User: The target is bacterial transaldolase.

Target sequence: MSGLEDRLADGQGISDIASVASFFVSRVDTVADKQLREKGKEKLTGKAAIANACLAYRHFLEESETDRWQTLLRRGAQVQRPLWASTSTKDPALNDILYVDELIAKDTVNTIPPSTLEAFKDHGRPSEKLLVNLKQADATLKAIADAGIDLNRITTDLIEDGVKKFAVSYSELLQAIDAKIKLIAK

Starting minibinder sequence: GNKKKKKTYTFSHLYLDAKKKELEYIKVEVEIEVDDDDDDDEASYMKAYFIAVAAVEAELARRQQ

This is the structural model for those sequences.
């Protein structure tokens, strides 16, 4: 059962789940690549985060086609898009725009750091590459699991660390803080 | 009470506009108030991040109408 359905059932609305739809990217590879190098599997480095994002996108697509999801849309619920967080590369061996180029897809949002955005504008190639990467995601994940990497544990630990620091609903966050929000659209 | 200070965070949100078939972005600037003696910079960043996510999602929903 997806956590999205549980939160909608308690009446908080889709906006309260925006924070749980966020998926860490570079942080996943930071943890996974360290373990892969320790096990002599360097050829698999730089792949776990993208494969994980592909699975998240596949799940989103499958959920977006359910009768339950479509009913919520017709009743005015705001549908949460997959949102990629921490998308600069930290490993200098990786392409500087890896986590931008490889994650482009319909209905996704990339929270992109300023220097990575400028690099993408300079030498990025806009293409729906996430759908191409999805075709290889299962094979990549199997290879990582065969190498002894528990990717589900890595992603769960990253989520739990973030939640412990910021365990508030969207409504509580907007009401509990004196925040100014300035939208600057292109 | 304790003294408060303001911290400002800027986020860019890149997305594919399905109707235009073009990449666009929304820049969100978030200002939050924290206690002056608060030394947890990651906590403040993640708080601002979740505010920015909520704002961009609301804006994208508005543009679809």
């Amino acid at each position: 059962m997806s956590g999205l359905e549980d939160r909608l059932a308690d009446g908080q609305g889709i906006s309260d789940i925006a924070s749980v739809a966020s998926f860490f990217v570079s942080r996943v590879d930071t943890v996974a690549d360290k373990q892969l190098r320790e096990k002599g599997k360097e050829k698999l480095t730089g792949k776990a985060a993208i494969a994980n994002a592909c699975l998240a996108y596949r799940h989103f697509l499958e959920e977006s086609e359910t009768d339950r999801w479509q009913t919520l849309l017709r009743r005015g619920a705001q549908v949460q898009r997959p949102l990629w967080a921490s998308t600069s590369t930290k490993d200098p061996a990786l392409n500087d725009i890896l986590y931008v180029d490889e994650l482009i897809a319909k209905d996704t949002v990339n929270t992109i750091p300023p220097s990575t955005l400028e690099a993408f504008k300079d030498h990025g190639r806009p293409s729906e590459k996430l759908l191409v990467n999805l075709k290889q995601a299962d094979a990549t994940l199997k290879a990582i699991a065969d190498a002894g990497i528990d990717l589900n544990r890595i992603t769960t630990d990253l989520i739990e660390d973030g939640v412990k620091k910021f365990a508030v609903s969207y409504s509580e966050l907007l009401q509990a803080i004196d925040a100014k929000i300035k939208l600057i659209a292109k | 009470g304790n003294k408060k200070k303001k911290k400002t965070y800027t986020f860019s949100h890149l997305y594919l506009d399905a109707k235009k078939k073009e990449l666009e972005y929304i820049k969100v600037e978030v200002e939050i108030e924290v206690d002056d003696d608060d030394d947890d910079d990651e906590a403040s960043y993640m708080k601002a991040y979740f505010i920015a996510v909520a704002a961009v999602e609301a804006e994208l929903a508005r543009r679809q109408q």

Advisor: All structures and binding effects here are predictions from scoring modelled interfaces, not measurements.

User: What does H13M do to the binder?

Advisor: H13, in the first strand, contacts target V109 and hydrogen-bonds to target T111. Predicted affinity is lower, so the starting design remains the reference. No reliable pose emerges, though flexible methionine may suit this spot less than a flat ring.

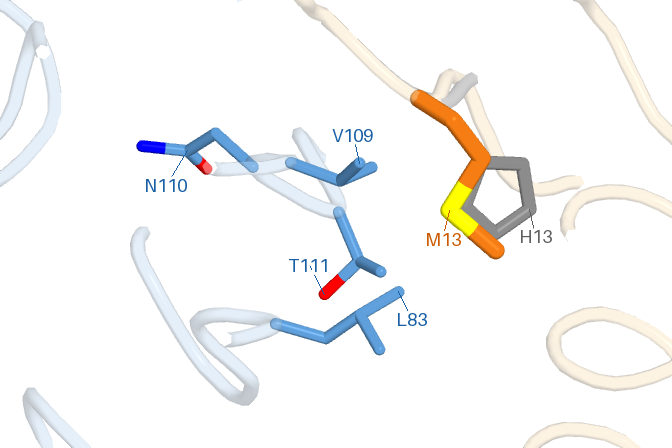
H13M near target V109 and T111, with the old side chain gray, the new one orange and target residues blue. Each close-up shows one of several predicted models, with close polar atoms joined by dashes; the text goes by what most predictions agree on, which may be fewer bonds.

User: What about E31M+K47L?

Advisor: E31, in the second strand, pairs its backbone with target K180; helical K47 has no stable partner. The score is essentially unchanged, and neither is kept. L47 reaches target F166, S169, Y170 and L173, but the pose shifts and pairing with target K180 and I184 disappears, perhaps cancelling the gain.

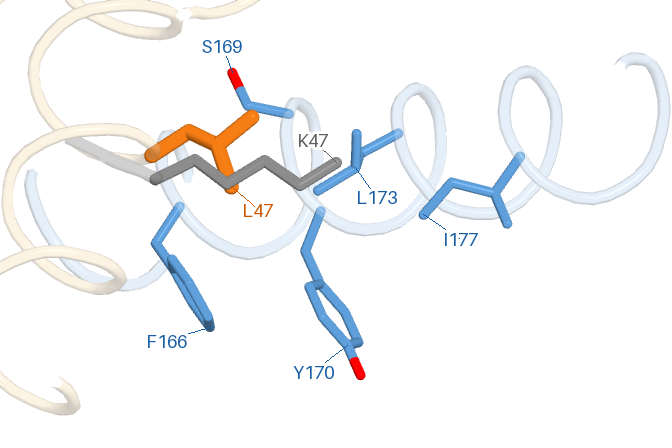
K47L near target F166, S169, Y170 and L173.

User: And K27R+K47R?

Advisor: K27 lies against target I184 and shares a backbone hydrogen bond with it, while K47 lacks a steady contact. Predicted affinity holds level, and the reference stays. Both arginines retain the charge and contact pattern of the lysines.

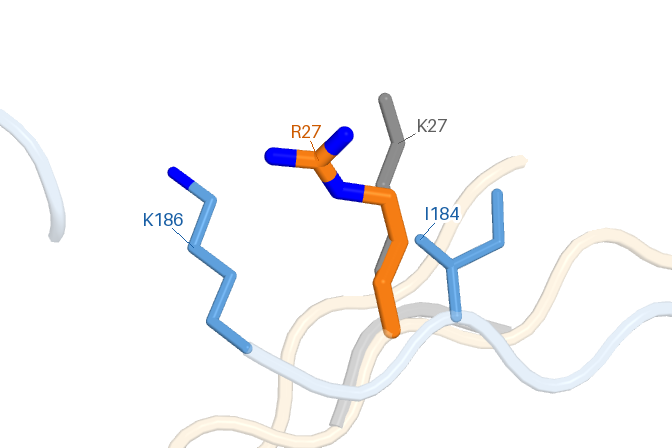
K27R near target I184 and K186.

User: How does S12V+F50Y fare?

Advisor: S12 pairs its backbone with target I112, and F50 grazes target F166 and L173. The modelled interface improves, making this the reference. V12 keeps the pairing and adds contacts with target I112, P114 and L117, while Y50 meets target I17. Valine suits strands and plausibly covers this nonpolar patch better, but either substitution could be responsible.

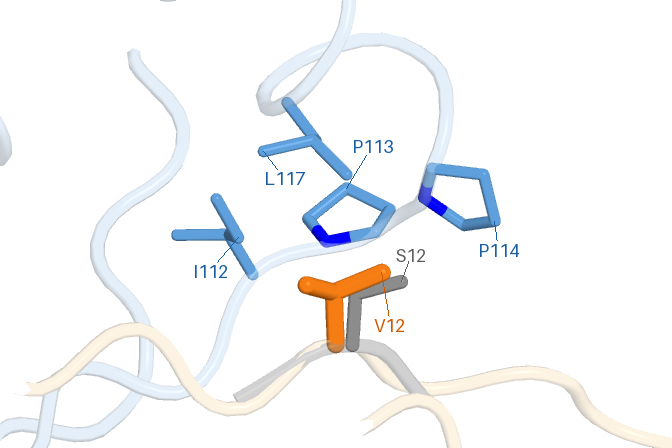
S12V near target I112, P114 and L117.

User: What happens with L23K+E59K?

Advisor: L23 nestles among target I104, F120 and P126, and E59 rests on target L183. The pair is computed to be strongly unfavorable and is dropped. No dependable pose results. Placing a charge in that hydrophobic cluster is a likely cost, although E59K may contribute.

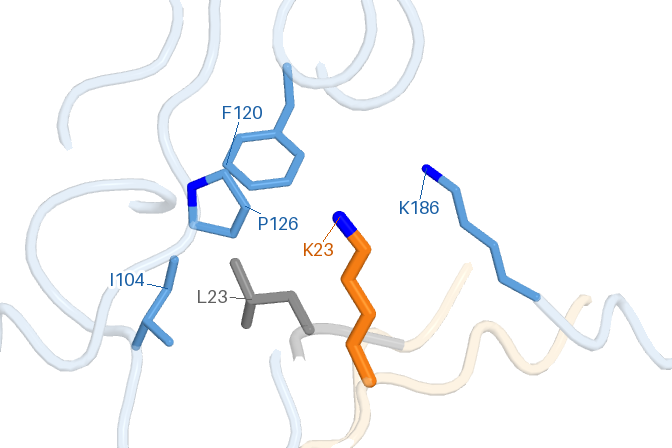
L23K near target I104, F120 and P126.

User: How about K27R+E42L?

Advisor: K27 pairs with target I184; helical E42 forms a salt bridge with target R27 and touches target F166. This design is inferior by the score and is set aside. Binder R27 preserves the pairing, while L42 contacts target F24, R27 and D161 without a salt bridge. Since K27R appeared harmless earlier, losing that polar interaction is the likelier cause.

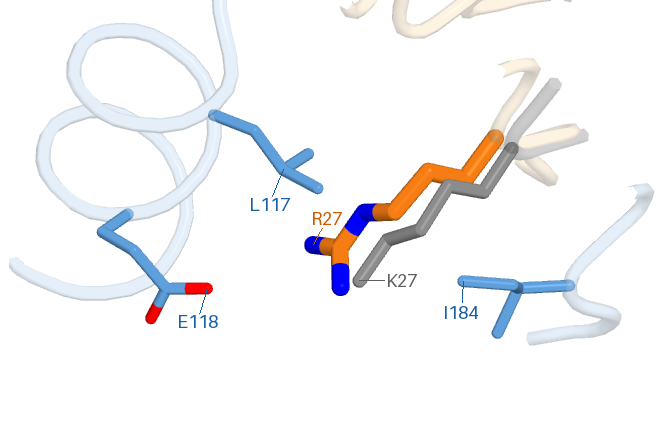
K27R near target L117, E118 and I184.

User: And E42Y+I51F?

Advisor: E42 bridges to target R27, and I51 touches target A176 and I181. Predicted affinity is about the same, so the reference stands. Y42 hydrogen-bonds to target R27, possibly replacing the salt bridge. F51 spreads across target L173, I177, A179 and I181 with no net gain for the pair.

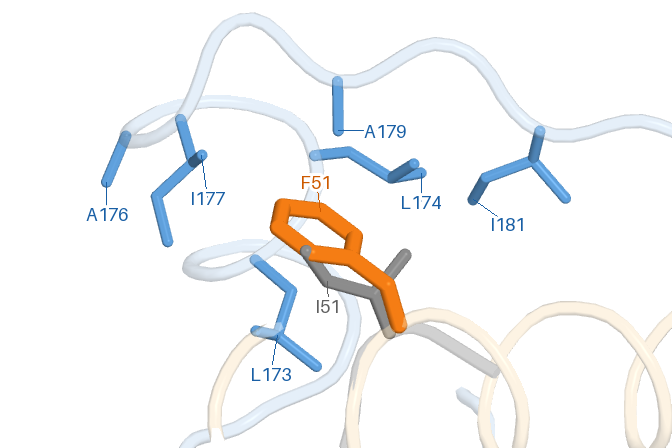
I51F near target L173, I177, A179 and I181.

User: What does F11M+A61S do?

Advisor: F11 sits on target T111, and A61 on target Q78. The modelled interface is no better or worse, and neither is adopted. M11 maintains its contact and S61 hydrogen-bonds to target Q78, perhaps merely replacing a bond to water.

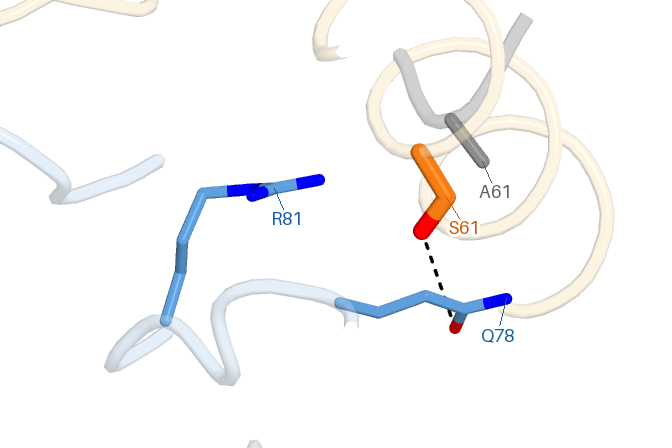
A61S near target Q78 and R81.

User: What about V56Y?

Advisor: V56, in the helix, has no consistent target contact. The substitution is computed to be favorable and joins the reference. Y56 reaches target V109, suggesting that the larger ring covers nonpolar surface valine cannot. Binder E24 also gains a salt bridge with target K186, though some backbone bonds elsewhere vanish.

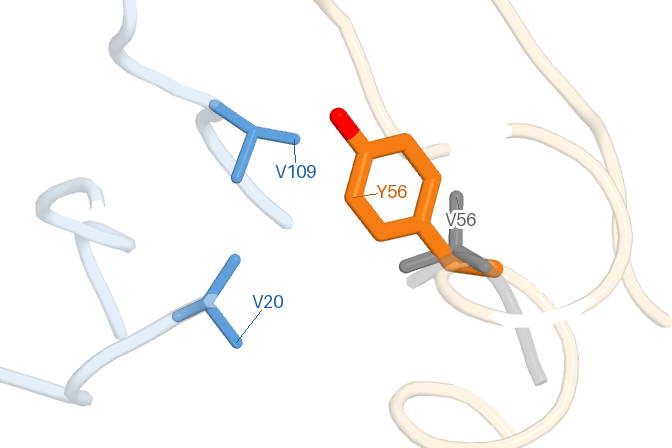
V56Y near target V20 and V109.

User: How does E33S+Y56R compare?

Advisor: E33 only brushes target D178, while Y56 leans on target V109. Predicted affinity is lower, so both are discarded. S33 has no steady partner, and R56 still touches target V109. A charged side chain may suit that nonpolar neighbor less than a ring, but its effect is not isolated.

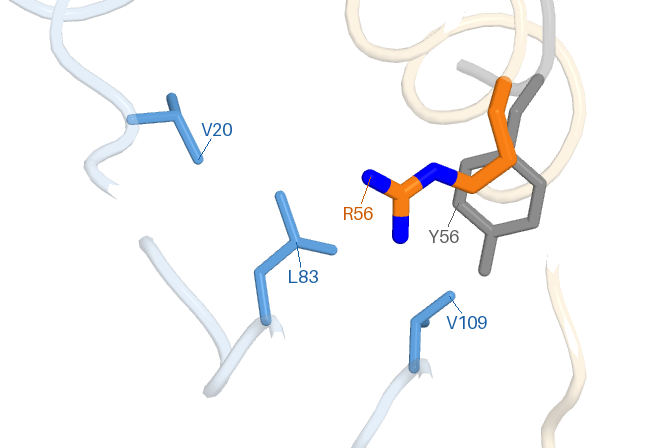
Y56R near target V20, L83 and V109.

User: And F11Y+L14M?

Advisor: F11 contacts target T111; L14 pairs with target N110 and fits against target I112 and F120. The modelled interface deteriorates, and the reference is retained. Those contacts survive and M14 adds target V100, but the pose shifts, separating binder V12 from target I112 and P114 side chains. Either substitution might disturb the strand's fit.

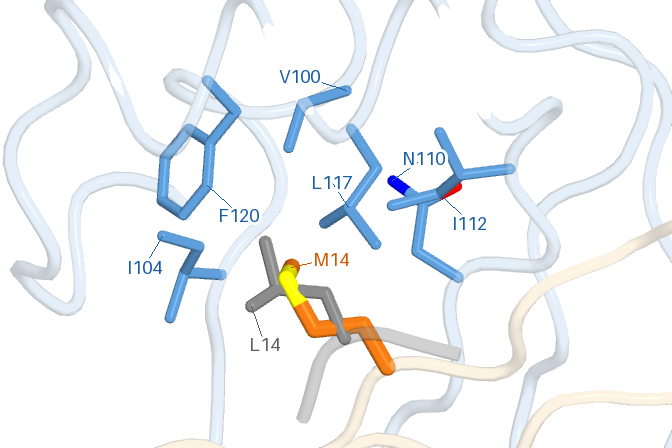
L14M near target V100, I112 and F120.

User: What happens with Y50F+Y56V?

Advisor: In the reference, Y50 touches target F166 and Y56 touches target V109. Restoring the starting residues is computed to be unfavorable, so both tyrosines stay. F50 still meets target F166, whereas V56 loses its partner. That fits the earlier benefit of V56Y, leaving the role of position 50 unresolved.

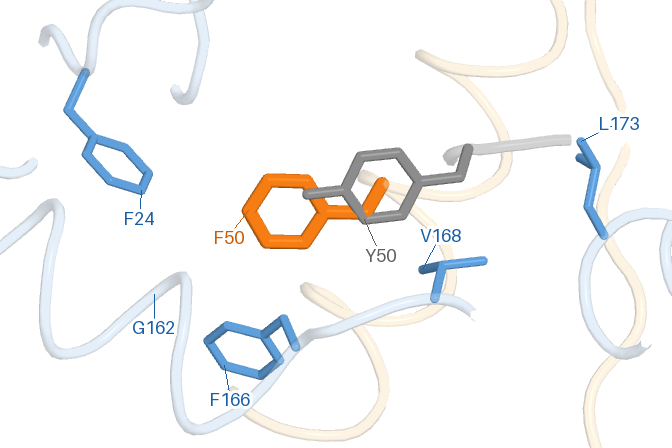
Y50F near target F24, F166 and L173.

User: How about H13F+I26V?

Advisor: H13 hydrogen-bonds to target T111, and I26 skims target L183 and I184. The design ties with the reference and does not replace it. F13 contacts target L83, V109 and T111, while V26 settles on target L183. Extra nonpolar contact may compensate for the missing hydrogen bond.

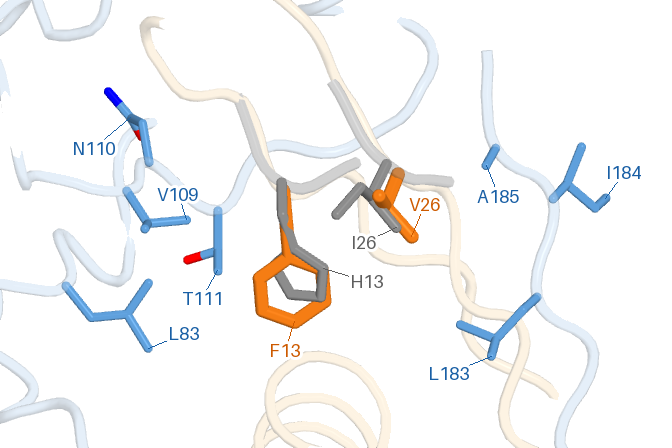
H13F and I26V near target L83, V109, T111 and L183.

User: And H13F alone?

Advisor: H13 again starts against target T111, with its hydrogen bond. Predicted affinity hardly moves, and histidine stays. F13 covers the same target L83, V109 and T111. The hydrogen bond therefore seems replaceable, and the contrast with methionine suggests a preference for a ring.

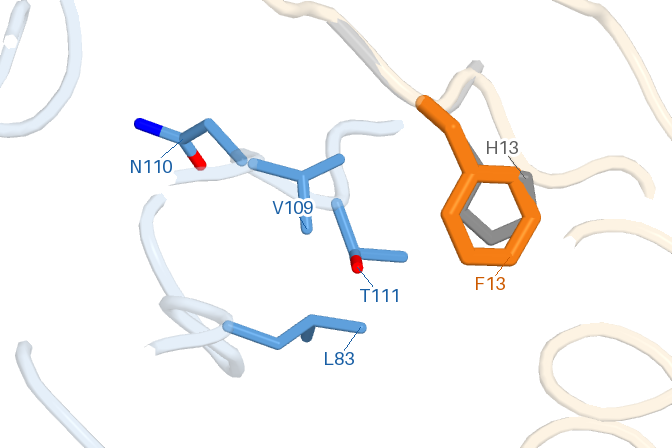
H13F near target L83, V109 and T111.

User: What does Y49H+A54R do?

Advisor: Y49 hydrogen-bonds to target S22 and touches target A85 and T111; A54 has no regular partner. This design is superior by the score and becomes the reference. H49 keeps only the bond to target S22, and R54 lightly brushes target I17 and Y170. Elsewhere, binder E29 gains a salt bridge with target K182 and binder M46 meets target F24. The substituted residues' own contacts do not explain the gain.

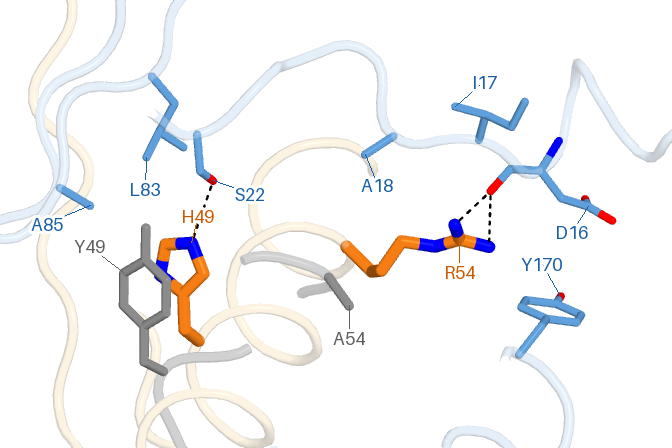
Y49H and A54R near target I17, S22, A85 and Y170.

User: How does F11Y+R63I fare?

Advisor: F11 rests on target T111, and R63 just reaches target A185 and K186. Predicted affinity is much lower, and the pair is rejected. Y11 keeps its contact, I63 has no stable one, and binder H49 loses its bond to target S22. These changes hardly explain so large a drop. Both designs containing F11Y lose ground, but neither isolates it.

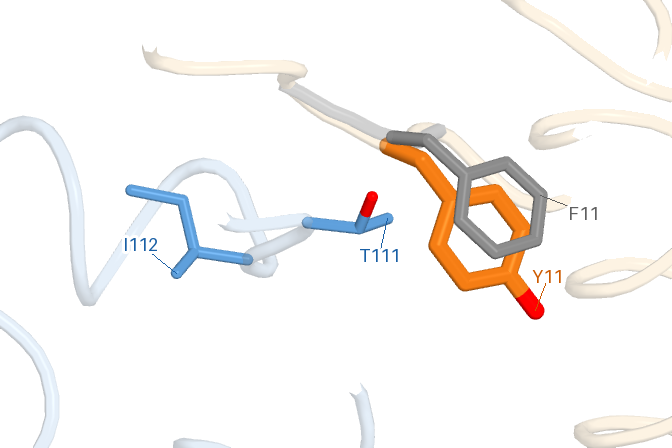
F11Y near target T111 and I112.

User: What about L14E+E33D?

Advisor: L14 pairs with target N110 and contacts target I112 and F120; E33 lies near the similarly charged target D178. The modelled interface deteriorates sharply, so neither carries forward. E14 retains the pairing and target I112 but loses target F120, while D33 remains near the same negative charge. A carboxylate in the hydrophobic patch is probably the main penalty.

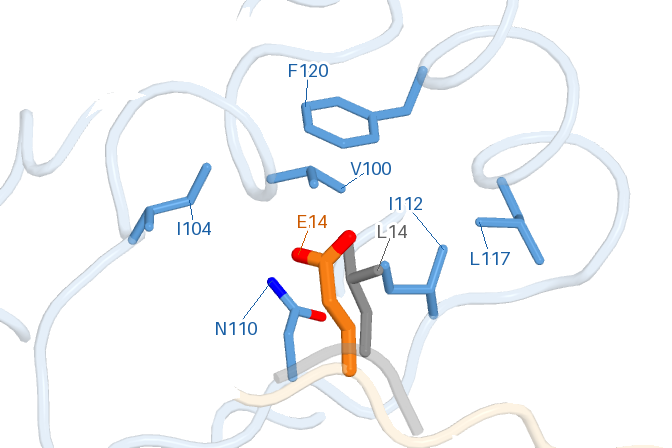
L14E near target N110, I112 and F120.

User: And H13F+K27Q?

Advisor: H13 touches target V109 and T111, and K27 pairs with target I184. The score is comparable, leaving the reference in place. F13 adds target L83, and Q27 preserves the contacts with target I184. A backbone interaction would explain why lysine, arginine and glutamine can all serve there.

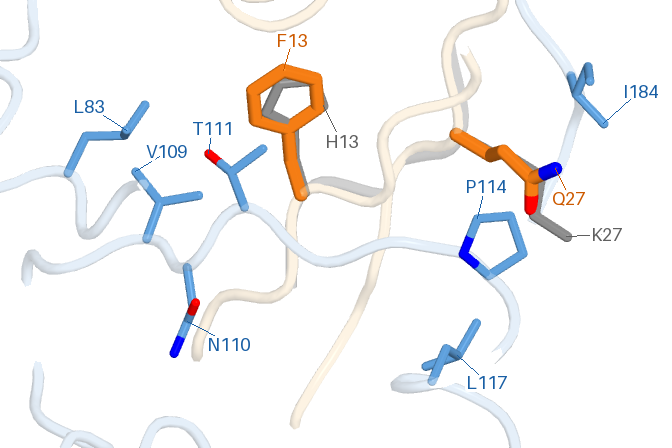
H13F and K27Q near target L83, V109, T111 and I184.

User: Which design is best overall, and what does this target want?

Advisor: The best carries S12V+Y49H+F50Y+A54R+V56Y. It is far superior to the start by the score, with a confidently modelled interface.

Its sequence: GNKKKKKTYTFVHLYLDAKKKELEYIKVEVEIEVDDDDDDDEASYMKAHYIAVRAYEAELARRQQ

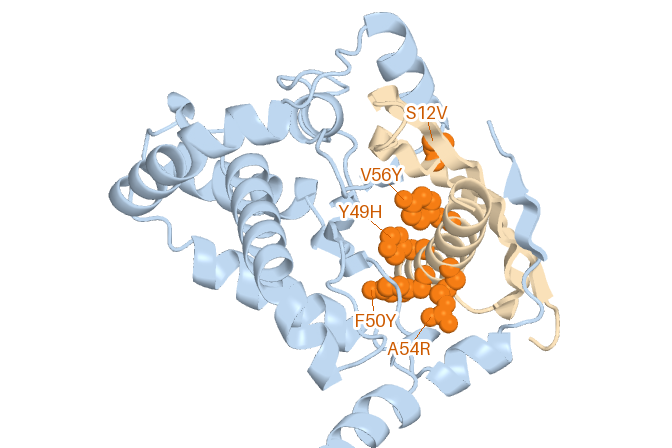
The final complex, with the target pale blue, the binder pale orange and side chains differing from the start as orange spheres.

The predictions favor two paired strands: binder positions 12 and 14 bond to the backbone of target I112 and N110, and positions 27, 29 and 31 to that of target I184, K182 and K180. They also favor nonpolar side chains over target I104, I112, L117 and F120, supplied by binder V12, L14 and L23. A ring appears preferable at binder position 13, while position 27 tolerates several long polar residues.

On the binder's helix, the clearest predicted gain is Y56 against target V109. Position 42 seems to need a polar partner for target R27, and H49 bonds to target S22, though H49 and R54 are favored only as a pair.

The predictions argue against charges at binder positions 14 and 23, and suggest caution with M13, Y11, L42 and R56, although most appear only in combinations. Added hydrophobic contact at binder positions 47 and 51 brings no net computed gain in these designs, so a new contact is most promising when the strand pairing and hydrophobic fit survive it.